# Designing a minibinder for mycothiol-dependent maleylpyruvate isomerase

The target is mycothiol-dependent maleylpyruvate isomerase from Micrococcales.

Target sequence: MVARHDLVTDPDLRLALLLARRGTSHFGRKLNELRDVDLDGPSRISGWSRRHVVAHAAYQARALVRLAEAAGVESRMYPPPAAQDELIAFGATLAPQALRNLFAHSAVHLDVQWRDTTPETWRNTLVLPDGGELPLADTVWFRAHEVWIHAVDLDNGARFEELPGQIAEYCPPGGRRILACTDNGPAPMARP

Starting binder: MSEAIRSFFENLDDADELRKSTEKVVEEIRKEKGSSPRIEALVEEFREAADRLIEFLEAGDDDEREFYRLIDDVEDAFFYLVKA

A model of the two together, with the target as the first chain:
Amino acid sequence: MVARHDLVTDPDLRLALLLARRGTSHFGRKLNELRDVDLDGPSRISGWSRRHVVAHAAYQARALVRLAEAAGVESRMYPPPAAQDELIAFGATLAPQALRNLFAHSAVHLDVQWRDTTPETWRNTLVLPDGGELPLADTVWFRAHEVWIHAVDLDNGARFEELPGQIAEYCPPGGRRILACTDNGPAPMARP
Amino acid sequence: MSEAIRSFFENLDDADELRKSTEKVVEEIRKEKGSSPRIEALVEEFREAADRLIEFLEAGDDDEREFYRLIDDVEDAFFYLVKA
């Protein structure tokens, strides 16, 4: 695999990208160490197996790709989110290798999307269905926080003490709004 | 999960395997859900999404973002087919 050159020069965004990439690798290593049979076991999230955590991390990456794509078009309107809770339940039923592929493909897709995002697009904000604005860069900090935390949720030896200080003390701006964009069921279509 | 469905989703980068498994997946869904007009429309959406991914792979195109977009499309089409 050949690493792509980052187009980002802003130090805060470069740090967020580094932390997201490291967290994704960290999550991936903890996932790879699990046997297929261990995926059926409980995670640290009440009511979720490890399969659910993996599916959530994967479908979140797909949702974040769509946010980045939306920031690159002239309108910058965020499209309606997929039905994340139903997607997570479905993803949790996949055969082990298919589930591992879902995470791997979605994680690479998000990384490629960010590497190809131009400096002009990184300066954009998204217009959410409620009329509010979400800076694209906030989604990178959000993902970084999520992948480090969900590595602990896998319950395979990752610990909160391993979190980078920037993640452990960081409260991502717009995190609640990003969750609403990535974890909600189908949004109603706009009415005339 | 059936062997055809497993093979399809484990081999999203292999056009030959996708060609072999697409119709087997469709047949298994029809056996489970029948062939109502709604099911057949969703089957066609799945088949079309699979064909676009297969054609992309056979063309040898190296557009990484398009590759992953086509994967997302076929996964979404399958999700809606199963949930119907």

Every structure and every effect on binding described here is a computed prediction, not a measurement.

## 1. Position 65

The binder's R65, on helix 4, rests against target V112 and D116 and forms a salt bridge with the latter. What happens with a swap of R to Q at position 65?

Predicted affinity is much lower, and the starting design remains the incumbent. Q65 still meets V112 and hydrogen bonds to D116, which suggests that a neutral hydrogen bond is a poor substitute for the charge pair.

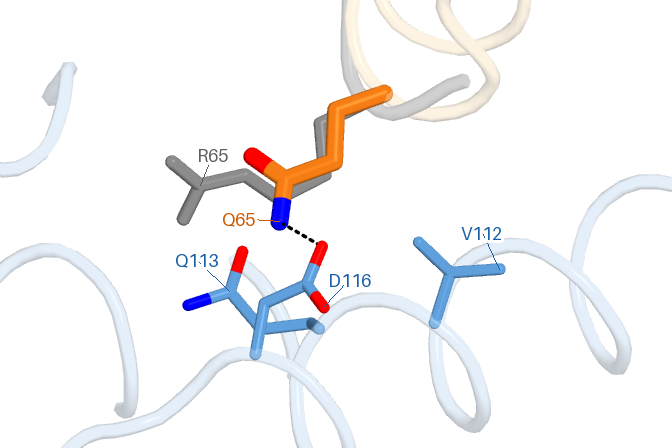
R to Q at position 65 near target V112, Q113 and D116, with the old side chain gray, the new one orange and target residues blue. Only one of the repeated predictions is pictured each time, with dashes for its possible hydrogen bonds; only those that persist from model to model count as bonds in the text.

## 2. Positions 10 and 75

Binder E10 touches target Q97 and A98 and has a backbone hydrogen bond to N101, while binder E75 pairs with target R62. How does a candidate fare with E to A at position 10 and E to Q at position 75?

It has lower predicted affinity and is set aside. A10 keeps Q97 and the backbone bond, but Q75 only grazes target R62 and L102. The lost salt bridge is a plausible cause, though the two swaps are not separated here.

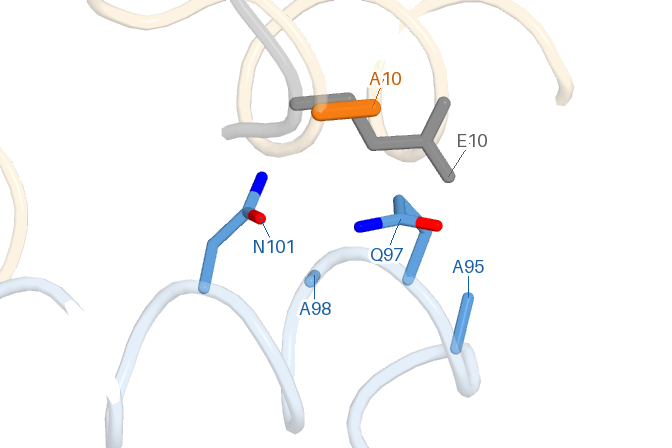
E to A at position 10, with target A95, Q97, A98 and N101.

## 3. Positions 68 and 83

Binder Y68 lies against target H105, V108 and H109, and binder K83 has no steady partner. What comes of Y to L at position 68 together with K to F at position 83?

Predicted affinity is higher, and this candidate becomes the incumbent. The binder shifts on the target: L68 keeps the tyrosine's neighbors, F83 reaches target A82, and binder M1 and F9 gain target F90 and L94, respectively. Added nonpolar contact probably helps, but this comparison cannot credit either swap alone.

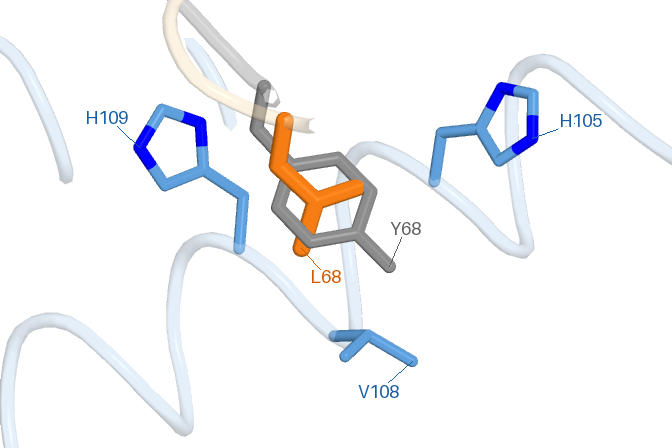
Y to L at position 68, with target H105, V108 and H109.

## 4. Position 75

Binder E75 still forms its salt bridge with target R62. What if the only swap is E to F at position 75?

The incumbent stays, because predicted affinity is far lower. No reliable bound arrangement emerges, so there are no new contacts to inspect. Phenylalanine cannot supply the charge pair, which may be part of the cost.

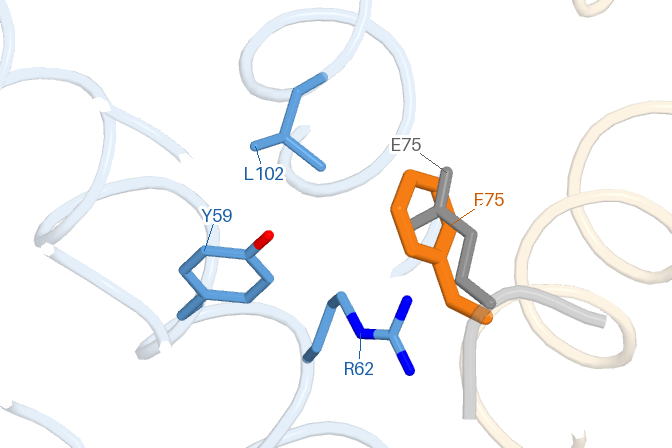
E to F at position 75, with target Y59, R62 and L102.

## 5. Positions 72 and 75

Binder D72 and E75 both pair with target R62, and D72 also hydrogen bonds to target H109. What follows from D to H at position 72 and E to L at position 75?

Much lower predicted affinity follows, and neither swap is kept. H72 hydrogen bonds to R62 and touches target V65 and H109, while L75 leans on R62. Removing both salt bridges at once may leave the arginine poorly compensated.

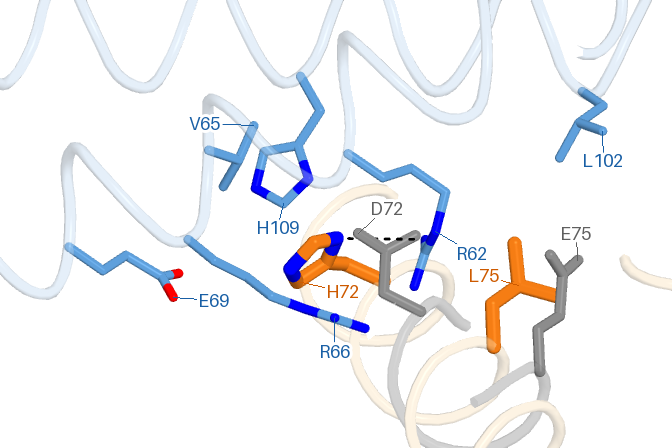
D to H at position 72 and E to L at position 75, with target R62, V65 and H109.

## 6. Position 72

Binder D72 holds target R62 through both side chain and backbone, as well as contacting target H109. What does D to A at position 72 do on its own?

It gives higher predicted affinity and a new incumbent. A72 simply rests against R62. Binder D76 lets go of that arginine, binder D73 pairs with target R66, and binder F83 gains target E86. Perhaps the acids around R62 were crowded, and removing one lets the others spread between the arginines.

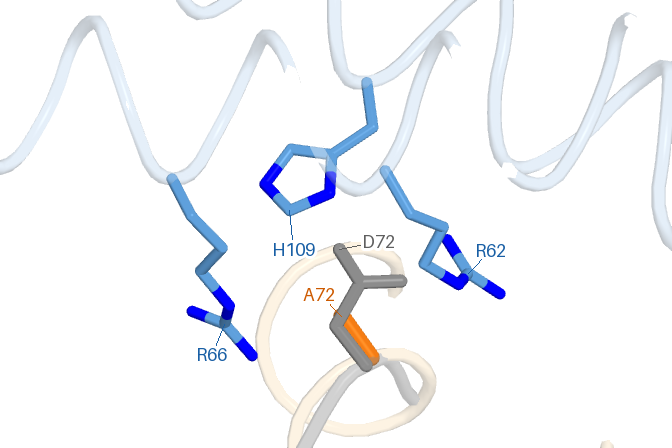
D to A at position 72, with target R62, R66 and H109.

## 7. Positions 68 and 76

Binder L68 covers target H105, V108 and H109, and binder D76 now pairs with target R66. What should we expect from L to S at position 68 with D to W at position 76?

Predicted affinity is much lower, so the incumbent stands. S68 no longer reaches H105. W76 spreads over target R62, R66 and P81, but the salt bridges to R66 from binder positions 73 and 76 both disappear. The thinner packing at 68, the lost charge pairs, or both could be responsible.

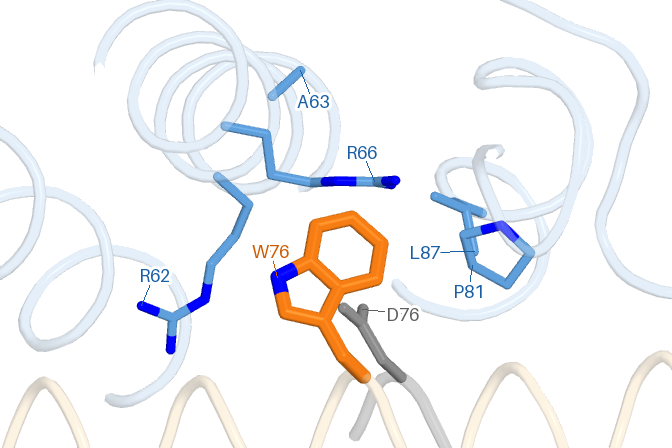
D to W at position 76, with target R62, R66 and P81.

## 8. Positions 75 and 80

Binder E75 pairs with target R62, while binder Y80 hydrogen bonds to the backbone of target P79 and lies along P80 and P81 in the same loop. How about E to W at position 75 and Y to D at position 80?

This candidate is dropped for lower predicted affinity. W75 finds target Y59, F90 and L102, but D80 leaves the proline loop and only brushes target R66. Aromatic rings stack well on prolines, so that loss may outweigh anything the tryptophan adds.

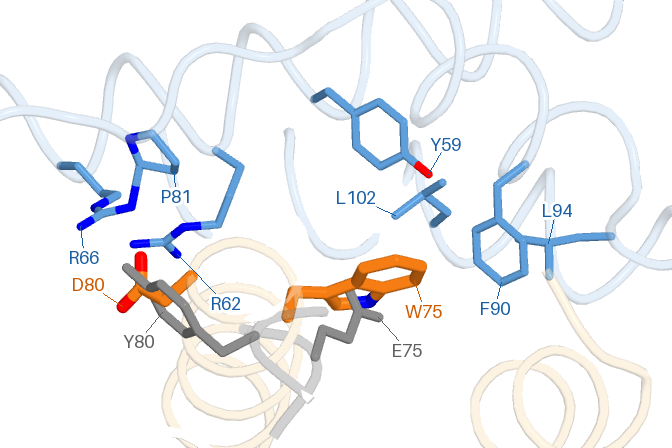
E to W at position 75 and Y to D at position 80, with target Y59, R62, R66, P81, F90 and L102.

## 9. Position 80

With binder Y80 lying along that same target loop, what is the effect of Y to E at position 80 alone?

Predicted affinity is lower, and the tyrosine stays. E80 makes no lasting contact, and binder F79 and F83 lose target P81 and A82, respectively. The tyrosine appears to help hold this end of helix 4 against the loop.

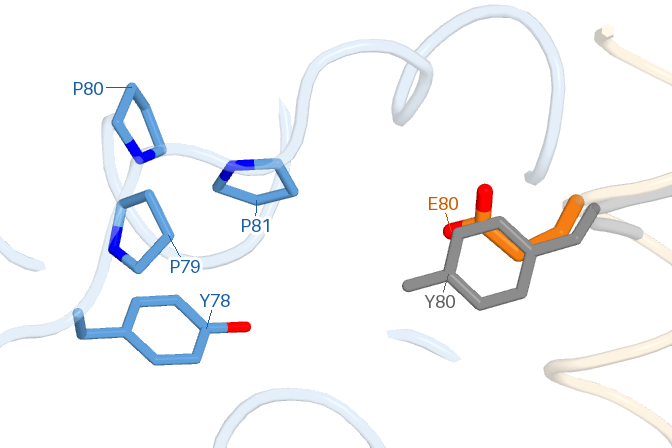
Y to E at position 80, with target Y78, P79, P80 and P81.

## 10. Positions 65 and 75

Binder R65 and E75 form salt bridges with target D116 and R62, respectively. Where do R to I at position 65 and E to W at position 75 leave us?

Predicted affinity is about the same, and the incumbent is retained. I65 touches only target V112, while W75 settles among target Y59, R62, F90, L94 and L102. The broad indole ring may repay the lost charge pairs, though isoleucine could also contribute. The contacts do not explain why phenylalanine at 75 fares so differently.

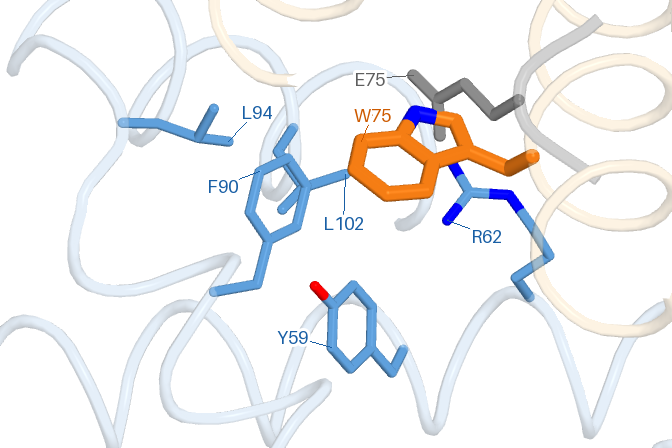
E to W at position 75, with target Y59, R62, F90, L94 and L102.

## 11. Position 69

Binder R69 makes only glancing contact with target H109. What does R to Y at position 69 bring?

It brings much lower predicted affinity and is discarded. Y69 lies against target H109 and V112 and hydrogen bonds to Q113, while binder R65 loses its packing against target D116. The ring may disturb R65, but that packing is also lost in milder setbacks, so the size of the drop is unexplained.

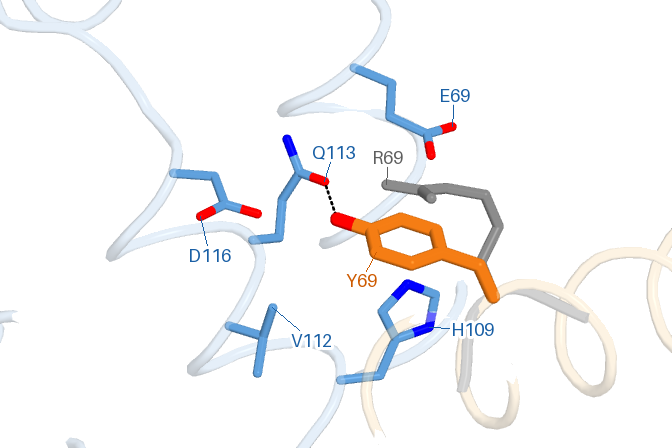
R to Y at position 69, with target H109, V112, Q113 and D116.

## 12. Positions 10 and 69

Binder E10 now touches target A95, and binder R69 still skims target H109. What happens with E to A at position 10 and R to G at position 69?

Predicted affinity is higher, and both swaps enter the incumbent. A10 hardly reaches target A98, and G69 hardly reaches H109. Binder R65, however, gains hydrogen bonds to target Q113 and the backbone of target V112. The benefit may be indirect, with a smaller neighbor letting R65 settle, although neither swap is tested alone.

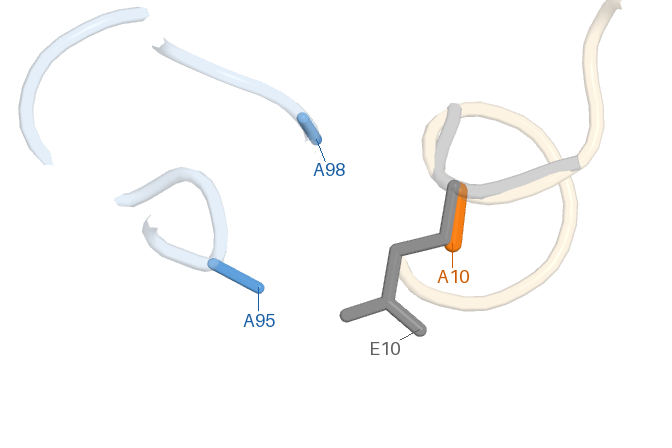
E to A at position 10, with target A95 and A98.

## 13. Positions 75 and 80

Binder E75 pairs with target R62, and binder Y80 lines target P79 to P81, hydrogen bonding to the P79 backbone. How does the design respond to E to N at position 75 and Y to F at position 80?

Its predicted affinity is far lower, leaving the incumbent in place. The binder cannot be placed on the target with confidence. The swaps remove a charge and a hydroxyl group, so the loss of either polar anchor could matter.

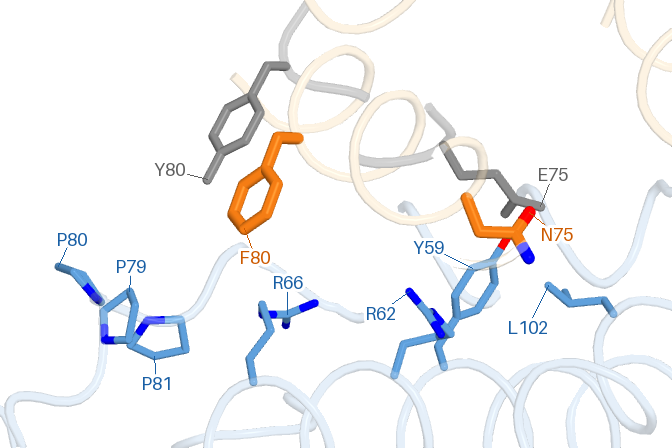
E to N at position 75 and Y to F at position 80, with target R62, P79, P80 and P81.

## 14. Position 69

Binder G69 sits at the fringe of target H109. What about G to H at position 69?

Predicted affinity is essentially unchanged, and glycine stays. H69 only brushes target R66, E69 and H109, and binder R65 loses its bond to the backbone of target V112. The position evidently accepts more than glycine, perhaps provided the side chain stays largely clear of the target.

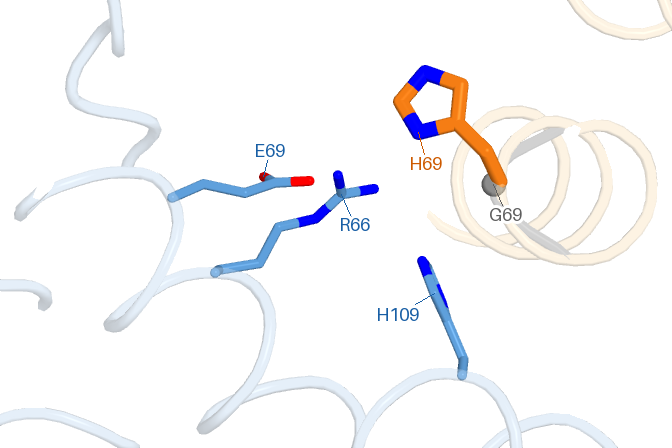
G to H at position 69, with target R66, E69 and H109.

## 15. Positions 68 and 79

Binder L68 contacts target H105, V108 and H109, while binder F79 nestles among target Y59, P81, L87 and F90. What results from L to F at position 68 and F to Y at position 79?

The result is lower predicted affinity, and both swaps are dropped. Each residue keeps its neighbors, and Y79 adds a hydrogen bond to Y59. Burying a hydroxyl may cost more than that bond returns, or a ring may fit position 68 less well than leucine.

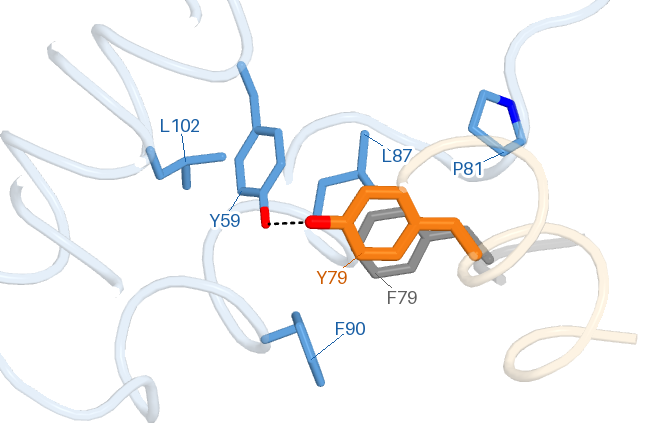
F to Y at position 79, with target Y59, P81, L87 and F90.

## 16. Positions 1 and 68

At the binder's tip, M1 touches target F90, T93 and L94, while binder L68 occupies its patch around target V108. How do M to L at position 1 and L to N at position 68 compare?

Predicted affinity is lower, so the incumbent holds. L1 loses L94. N68 keeps the leucine's neighbors, but binder R65 loses its hydrogen bonds to target V112 and Q113. Shorter reach at position 1 or a polar amide against valine could each be to blame.

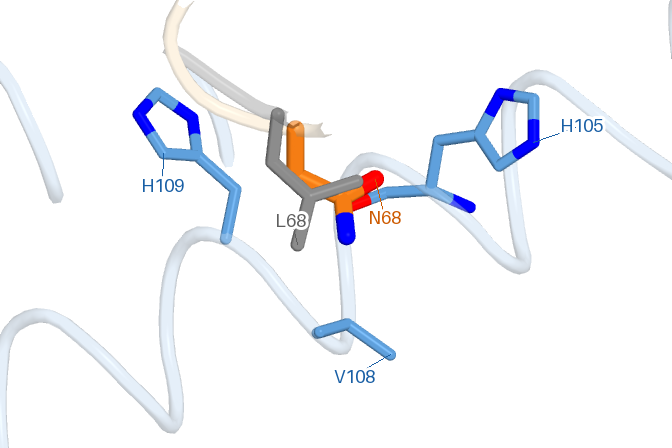
L to N at position 68, with target H105, V108 and H109.

## 17. Position 72

Binder A72 touches only target R62. What do we get from A to Y at position 72?

We get about the same predicted affinity, and alanine is kept. Y72 reaches target R62, V65, R76 and H109, hydrogen bonding to R76. Meanwhile binder R65 loses its hydrogen bonds to target V112 and Q113, so gains in one place may cancel losses in another.

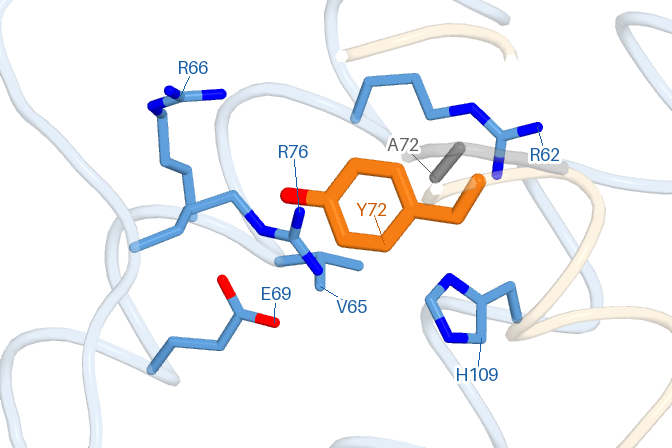
A to Y at position 72, with target R62, V65, R76 and H109.

## 18. Position 83

Binder F83 rests against target A82 and E86. What happens with F to K at position 83, the residue it started as?

Predicted affinity is much lower, and phenylalanine stays. K83 forms a salt bridge with E86, but the binder shifts: its M1 loses target F90 and T93, and its I5 also loses F90. This single swap shows that F83 matters to the prediction, probably by favoring a pose that brings the start of the binder onto F90.

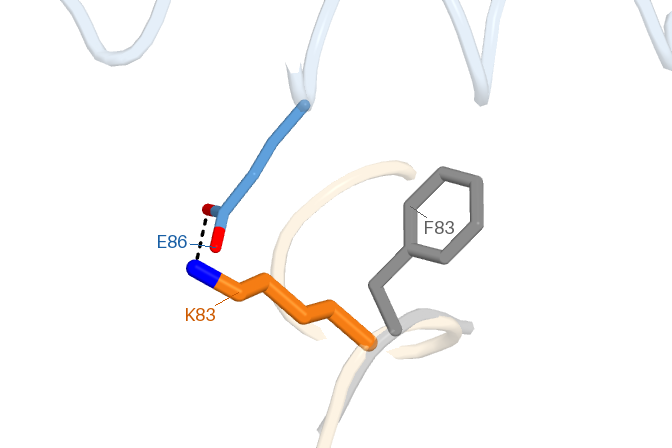
F to K at position 83 beside target E86, with the old binder laid onto the new pose.

## What the target wants

The best design is candidate 12, whose predicted affinity is much higher than that of the start and whose interface is modelled with confidence. It carries A10, L68, G69, A72 and F83.

Final binder: MSEAIRSFFANLDDADELRKSTEKVVEEIRKEKGSSPRIEALVEEFREAADRLIEFLEAGDDDEREFLGLIADVEDAFFYLVFA

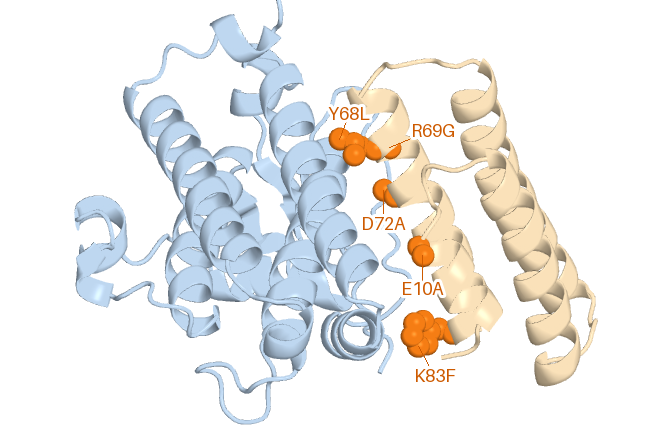
The final complex, with the target pale blue, the binder pale orange and side chains that differ from the start as orange spheres.

The predictions favor an interface carried by binder helix 4, supported by binder M1, I5 and F9 around target F90. One end of helix 4 suits aromatic residues: F78 and F79 by target F90, Y80 along the target's proline loop, and F83 against target A82 and E86. Toward the other end, they favor leucine at 68 against target H105, V108 and H109, and arginine at 65 opposite target D116.

In between, they favor binder acids at 73 and 76 for target R66 and at 75 for target R62. Tryptophan at 75 breaks even when paired with isoleucine at 65, but every other candidate that replaces E75 has lower predicted affinity. Small residues suffice at binder positions 69 and 72.

On the binder, the predictions argue against glutamine at 65, tyrosine at 69, aspartate at 72, an acid at 80 and lysine at 83, and less certainly against small polar residues at 68. Extra contacts alone are a poor guide, since a new one can come at the expense of an existing anchor.